# Point mutations in a minibinder against a DUF5666 domain-containing protein

The binder covers a surface of β-strands and adjoining loops on a DUF5666 domain-containing protein from Ectothiorhodospiraceae. Aspartates and a glutamate make much of this surface acidic, while two tyrosines, a methionine and a valine offer places for nonpolar packing. All structures and binding outcomes described here come from computation rather than experiment.

Target sequence: MRGTVTLFNSEDGVAAVETEHGEFTVLGIMDDDAVAVGDIITGDLESLDYQVMNNETRGVSLSVYVEDTELPLEEAEQKLQ

Starting binder sequence: SKKELRREQGKILRKLIRRIRKENKKEFKKKLRKVAESDDYGSTIEEKGEVIAKWLMNKNPEAIAEAKKQIPEELVKDEFKRLAEEMLRELLAQ

A model of the two together, with the target as the first chain:
């Protein structure tokens, strides 16, 4: 499954990813140098817990914790605050 | 609620783990590979994860002690072990 990093809080290492379904996944990024807004992420964006995904834009593996899935934008924005 | 407290505690621990890893990035990568590739640290992901988790926690004992004031020690250890195990799985899958 594919998504685009739409929001990134670098202080907390948390990103919101807009999926192909137009919903948002909130990720804790275990390596803060591994993402930026606009990056393309592939992985199981609709399952919670620890995962390894791919940052296709940078060509690297991405260790994450999936905090929330299938959120509307407004809720994802609140969680990144 | 009890669920909300556990969720907040998890977020705090994951933030602390990310900080410790970032501060020790090169050493962590070396340690992770050494542990993954050697039977000296045990033969299972679970055994090896314990070694990595302890190593990480020892890199900033002050921060760990502070976290333990608000979060049960068992949960602190568990979150570090879970991260270590996930990173071992990722490394071994390459």
């Amino acid at each position: 499954m594919r998504g685009t990093v739409t929001l990134f809080n670098s202080e907390d290492g948390v990103a919101a990813v807009e999926t192909e379904h137009g919903e948002f996944t909130v990720l804790g990024i275990m390596d803060d140098d591994a993402v930026a807004v606009g990056d393309i992420i592939t992985g199981d964006l609709e399952s919670l817990d620890y995962q390894v995904m791919n940052n296709e834009t940078r060509g690297v593996s991405l260790s994450v914790y999936v905090e929330d899935t299938e959120l509307p934008l407004e809720e994802a924005e609140q969680k990144l605050q | 609620s009890k669920k909300e407290l556990r969720r907040e505690q998890g977020k705090i621990l994951r933030k602390l783990i990310r900080r410790i890893r970032k501060e020790n990035k090169k050493e962590f990568k070396k340690k992770l590979r050494k542990v993954a590739e050697s039977d000296d640290y045990g033969s299972t992901i679970e055994e090896k994860g314990e070694v990595i988790a302890k190593w990480l926690m020892n890199k900033n004992p002050e921060a760990i002690a502070e976290a333990k004031k608000q979060i049960p020690e068992e949960l602190v250890k568990d979150e570090f072990k879970r991260l270590a195990e996930e990173m071992l799985r990722e490394l071994l899958a390459q």

The 94-residue binder engages the target through two helices. Helix 1 presents basic side chains, with R7, R14, K15 and K25 forming salt bridges to target D68, E67, D12 and D33, respectively. Helix 4 lies over target Y50 and reaches target M30 and V52. Each round mutates the working design, the best-ranked binder so far, and is compared with it.

## Round 1: M87E

The M87E variant, modelled with the target, is seemingly a stronger binder. The helix 4 methionine has no persistent target contact, whereas glutamate hydrogen-bonds to target S63. That bond may outweigh the cost of approaching the negative charge of target D31. M87E is carried forward.

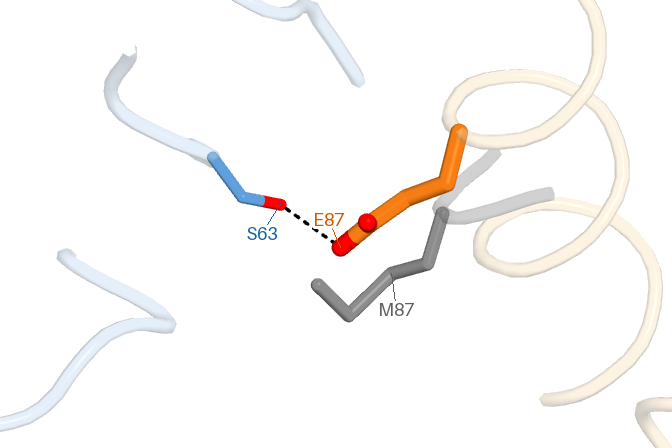
M87E beside target S63, with the old side chain in gray, the new one in orange and the target in blue. Throughout, dashed lines are the polar contacts of just the one model drawn; the text follows the consensus of the predictions, so the two can differ.

## Round 2: R18F

R18F is predicted to hurt binding severely. On helix 1, R18 hydrogen-bonds to the backbone of target D12 and I29 and rests against target M30. Phenylalanine cannot donate such bonds, a plausible cause, although the variant cannot be placed reliably on the target. R18 stays.

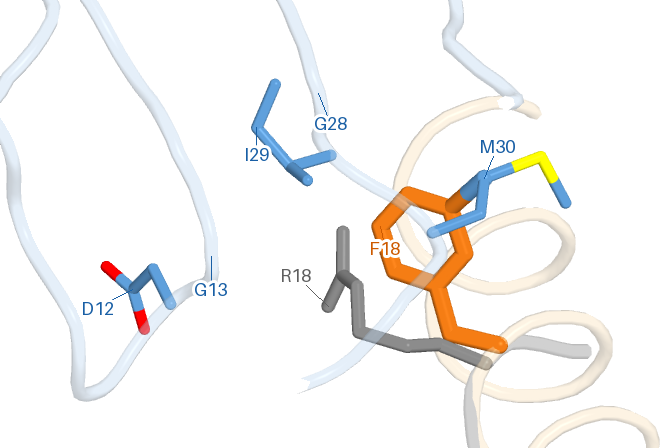
R18F with target D12, G13, G28, I29 and M30.

## Round 3: R14K and E79M

Compared with the working design, R14K with E79M is predicted to reduce affinity greatly. Binder R14 lies against target M30, Y50 and Y65, and E79 on helix 4 hydrogen-bonds to that same Y50. The variant yields no dependable model of the complex, and the loss cannot be assigned to either mutation. Neither is kept.

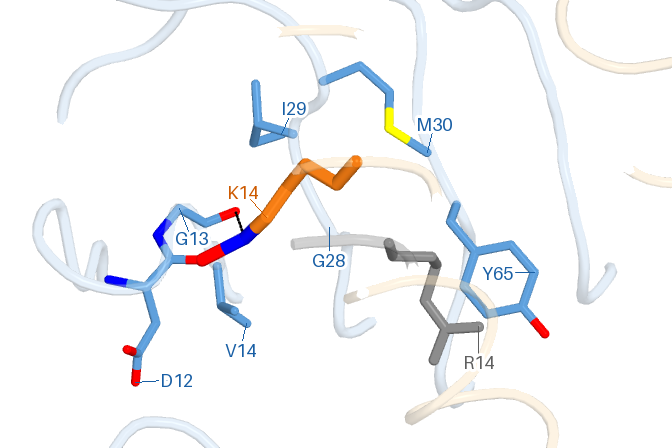
R14K with target residues including D12, V14, M30 and Y65.

## Round 4: R14D

After R14D, computed affinity is far lower. The binding geometry is too uncertain to assign new contacts. Aspartate is probably too short to reproduce the arginine's packing, and it brings negative charge toward an acidic surface. The mutation is dropped.

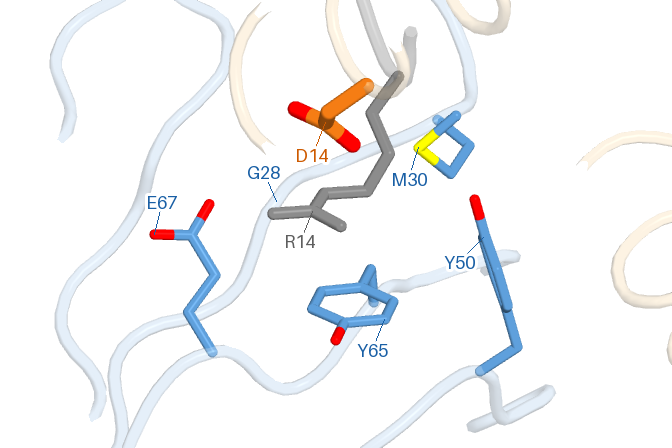
R14D laid onto the earlier design's pose, with target G28, M30, Y50, Y65 and E67.

## Round 5: R7K and E87K

The variant carrying R7K and E87K is modelled as a much weaker binder. Beforehand, binder R7 pairs with target D68 and binder E87 bonds to target S63; afterward, no trustworthy arrangement emerges. The charge reversal at 87 is the larger chemical change, but its effect is not isolated. Both mutations are discarded.

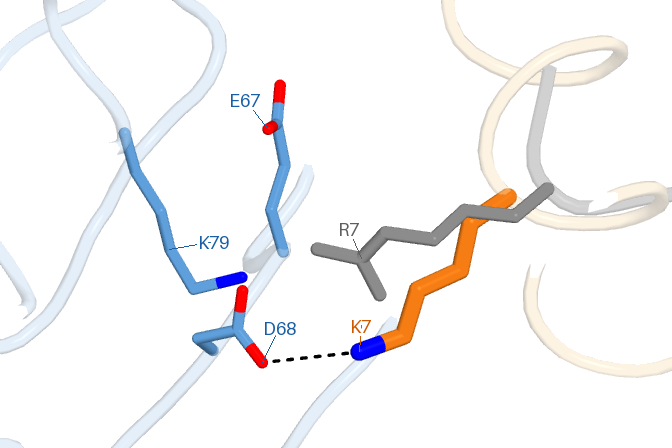
R7K with target E67, D68 and K79.

## Round 6: E86W

E86W is predicted to help binding substantially. The helix 4 glutamate contacts target Y50 and Q51, and tryptophan extends this footprint to V52 and S63. Broader coverage of these strand residues by a flat ring likely explains the gain. Binder K11 also acquires a salt bridge to target D68. E86W joins M87E in the working design.

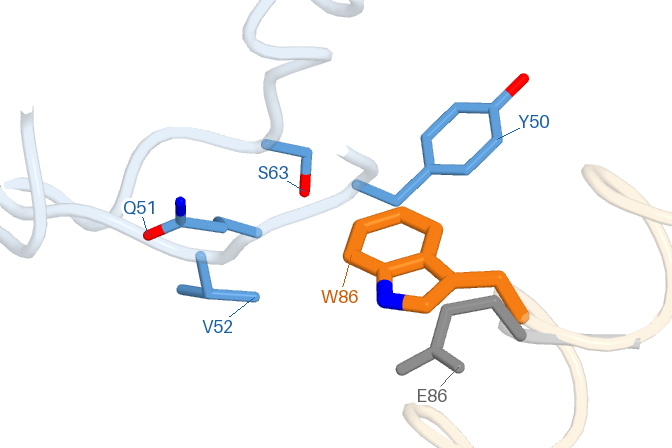
E86W with target Y50, Q51, V52 and S63, the old binder laid onto the new pose.

## Round 7: R18V and E87W

Together, R18V and E87W are expected to reduce affinity sharply. Valine keeps the contact with target M30 but lacks the arginine's packing against target G28 and its bond to the D12 backbone. Binder E87 has no persistent contact in the current working design, and tryptophan only grazes target M30 and D31. Either mutation could be responsible, and neither is retained.

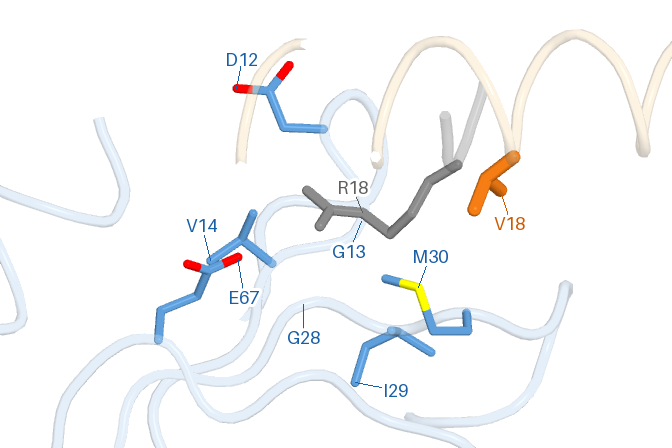
R18V with target residues including D12, G28, I29 and M30.

## Round 8: R14N

With R14N, predicted affinity is lower. In the working design, R14 lies against target Y65 and forms a salt bridge with target E67. Asparagine still meets Y65 and adds a hydrogen bond to target Y50, but loses the bridge. Binder R18 pairs with E67 instead, apparently without making up the difference. R14 stays.

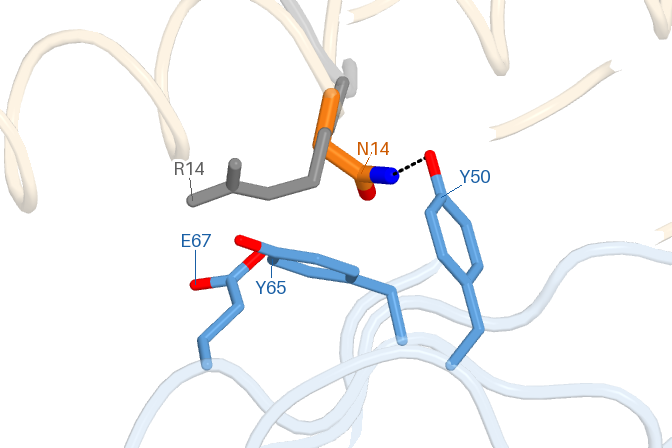
R14N with target Y50, Y65 and E67.

## Round 9: E87F

In the modelled complex, E87F appears to give a far weaker binder. Phenylalanine settles against target M30 and S63, where the glutamate has no lasting partner, so the contacts do not explain the loss. Added nonpolar contact evidently need not improve a prediction. E87 is retained.

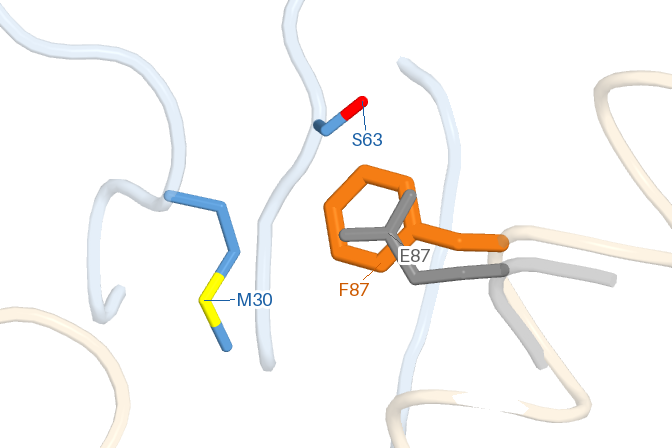
E87F with target M30 and S63.

## Round 10: R18M and E90M

R18M with E90M is computed to hurt binding badly. Methionine at 18 touches target M30 but, like valine, loses target G28 and the bond to the D12 backbone. Position 90 on helix 4 contacts target V52 with either side chain. The lost bond is a plausible cause, although the mutations are not separated. Both are dropped.

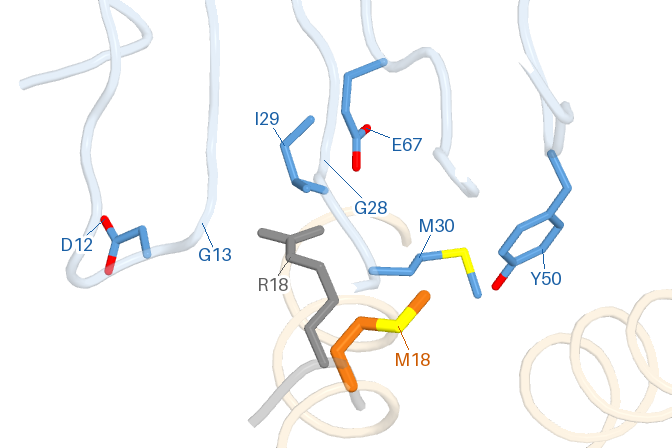
R18M with target residues including D12, G28, I29 and M30.

## Round 11: R14Y and K15Y

Relative to the working design, R14Y with K15Y is predicted to lower affinity markedly. Tyrosine at 14 contacts target G28, M30 and Y65 and bonds to the I29 backbone, while tyrosine at 15 merely brushes target D12 and V14. The salt bridges to target E67 and D12 both disappear, suggesting that aromatic packing is a poor substitute for charge pairing here. Neither mutation is kept.

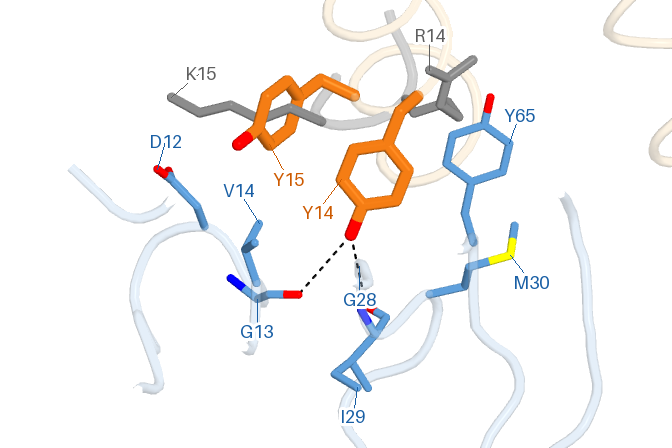
R14Y and K15Y with target residues including D12, V14, G28, I29, M30 and Y65.

## Round 12: L83I

After L83I, modelled affinity falls. Both isomers sit against target M30 and Y50, so the contacts offer no clear reason. Branching at the β-carbon may make isoleucine a poorer fit for helix 4. L83 remains.

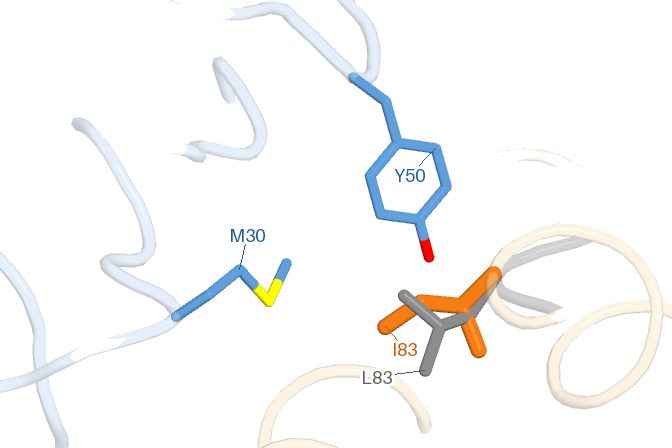
L83I with target M30 and Y50.

## Round 13: R14H

The R14H variant is seemingly a weaker binder when modelled with the target. Histidine preserves the contact with target Y65 but not the salt bridge to target E67, which again passes to binder R18. Binder K11 also loses its bridge to target D68. As with asparagine, a shorter, largely neutral side chain appears insufficient, and R14 stays.

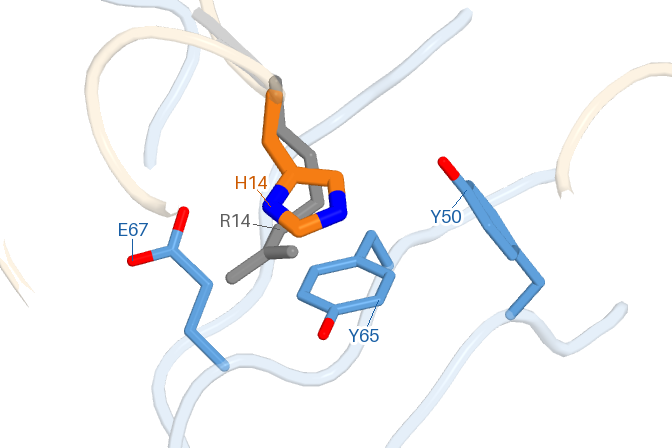
R14H with target Y50, Y65 and E67.

## Round 14: R7F

R7F is predicted to hurt binding. Near the start of helix 1, R7 now makes only marginal contact with target D68, whereas phenylalanine lies against it. Covering a carboxylate with a nonpolar ring while removing a nearby positive charge is probably unfavorable. The mutation is set aside.

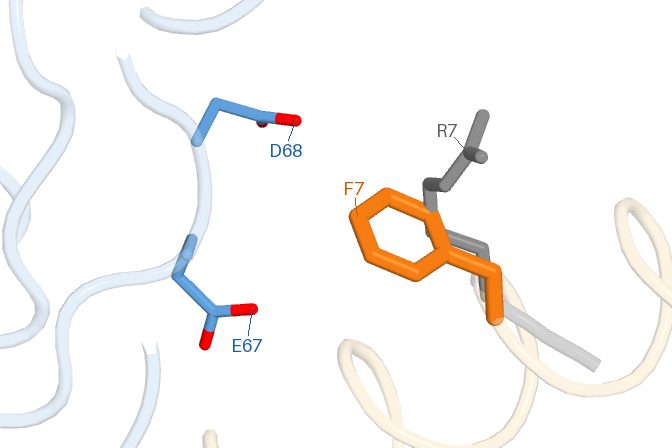
R7F with target E67 and D68.

## Round 15: W86F and E90V

W86F with E90V is predicted to enhance affinity over the working design. Phenylalanine covers target Y50, Q51, V52 and S63, as tryptophan does. Valine keeps the glutamate's contact with target V52, giving it a nonpolar partner and removing a negative charge. Binder K25 and K29 also gain salt bridges to target D33 and D31, respectively. Neither mutation can be credited alone, and both are carried forward.

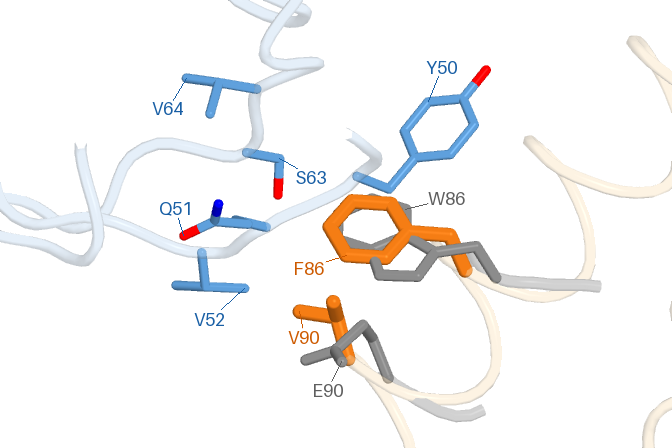
W86F and E90V with target Y50, Q51, V52, S63 and V64.

## Round 16: N58D

After N58D, computed affinity is about the same. Neither side chain at this helix 2 position makes sustained contact with the target, which probably explains why the added charge is tolerated. The working design keeps N58.

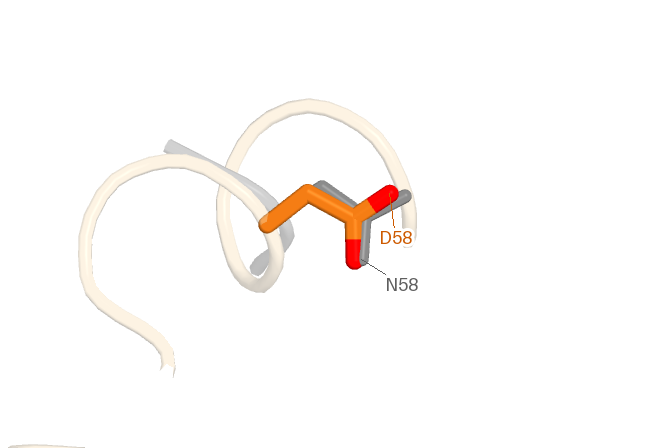
N58D, with no target residue close enough to be drawn.

## The design combining E86F, M87E and E90V

The best-ranked design differs from the start by E86F, M87E and E90V. Its interface is modelled with confidence, and it is predicted to bind far better than the starting binder.

Final binder sequence: SKKELRREQGKILRKLIRRIRKENKKEFKKKLRKVAESDDYGSTIEEKGEVIAKWLMNKNPEAIAEAKKQIPEELVKDEFKRLAEFELRVLLAQ

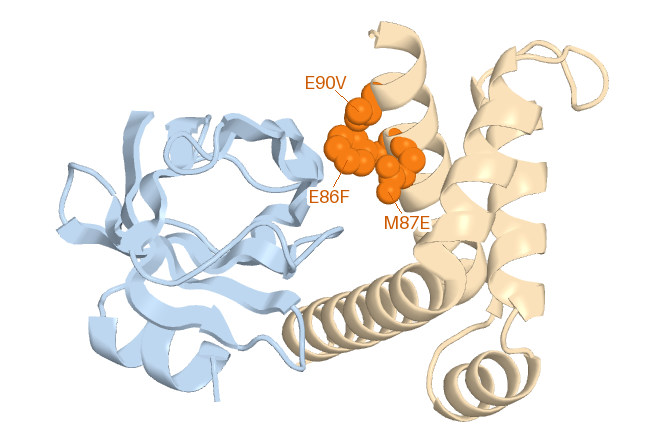
The whole final complex, with the target in pale blue, the binder in pale orange and the side chains of E86F, M87E and E90V as orange spheres.

## What the predictions favor

On helix 1, the predictions favor long, basic side chains matched to the target's carboxylates. Binder K11, R14 and K15 pair with target D68, E67 and D12, while binder R21, K22, K25 and K29 engage the target loop from D31 to D33. Arginine is preferred at 14, where it combines a salt bridge with contact to target Y65, and at 18, where it bonds to the target backbone and lies along G28 to M30. Every variant replacing either arginine ranks lower.

On helix 4, the predictions favor packing around target Y50 and V52, with leucine at 83 and an aromatic ring at 86. Valine at 90 is favored in combination with F86, and binder R82 adds a salt bridge to target D49. Position 87 fares best as glutamate among the residues tried, although its hydrogen bond does not persist.

The changes to avoid are neutral or acidic replacements for the helix 1 arginines tested, aromatic rings facing the target's carboxylates, isoleucine at 83 and a bulky nonpolar side chain at 87.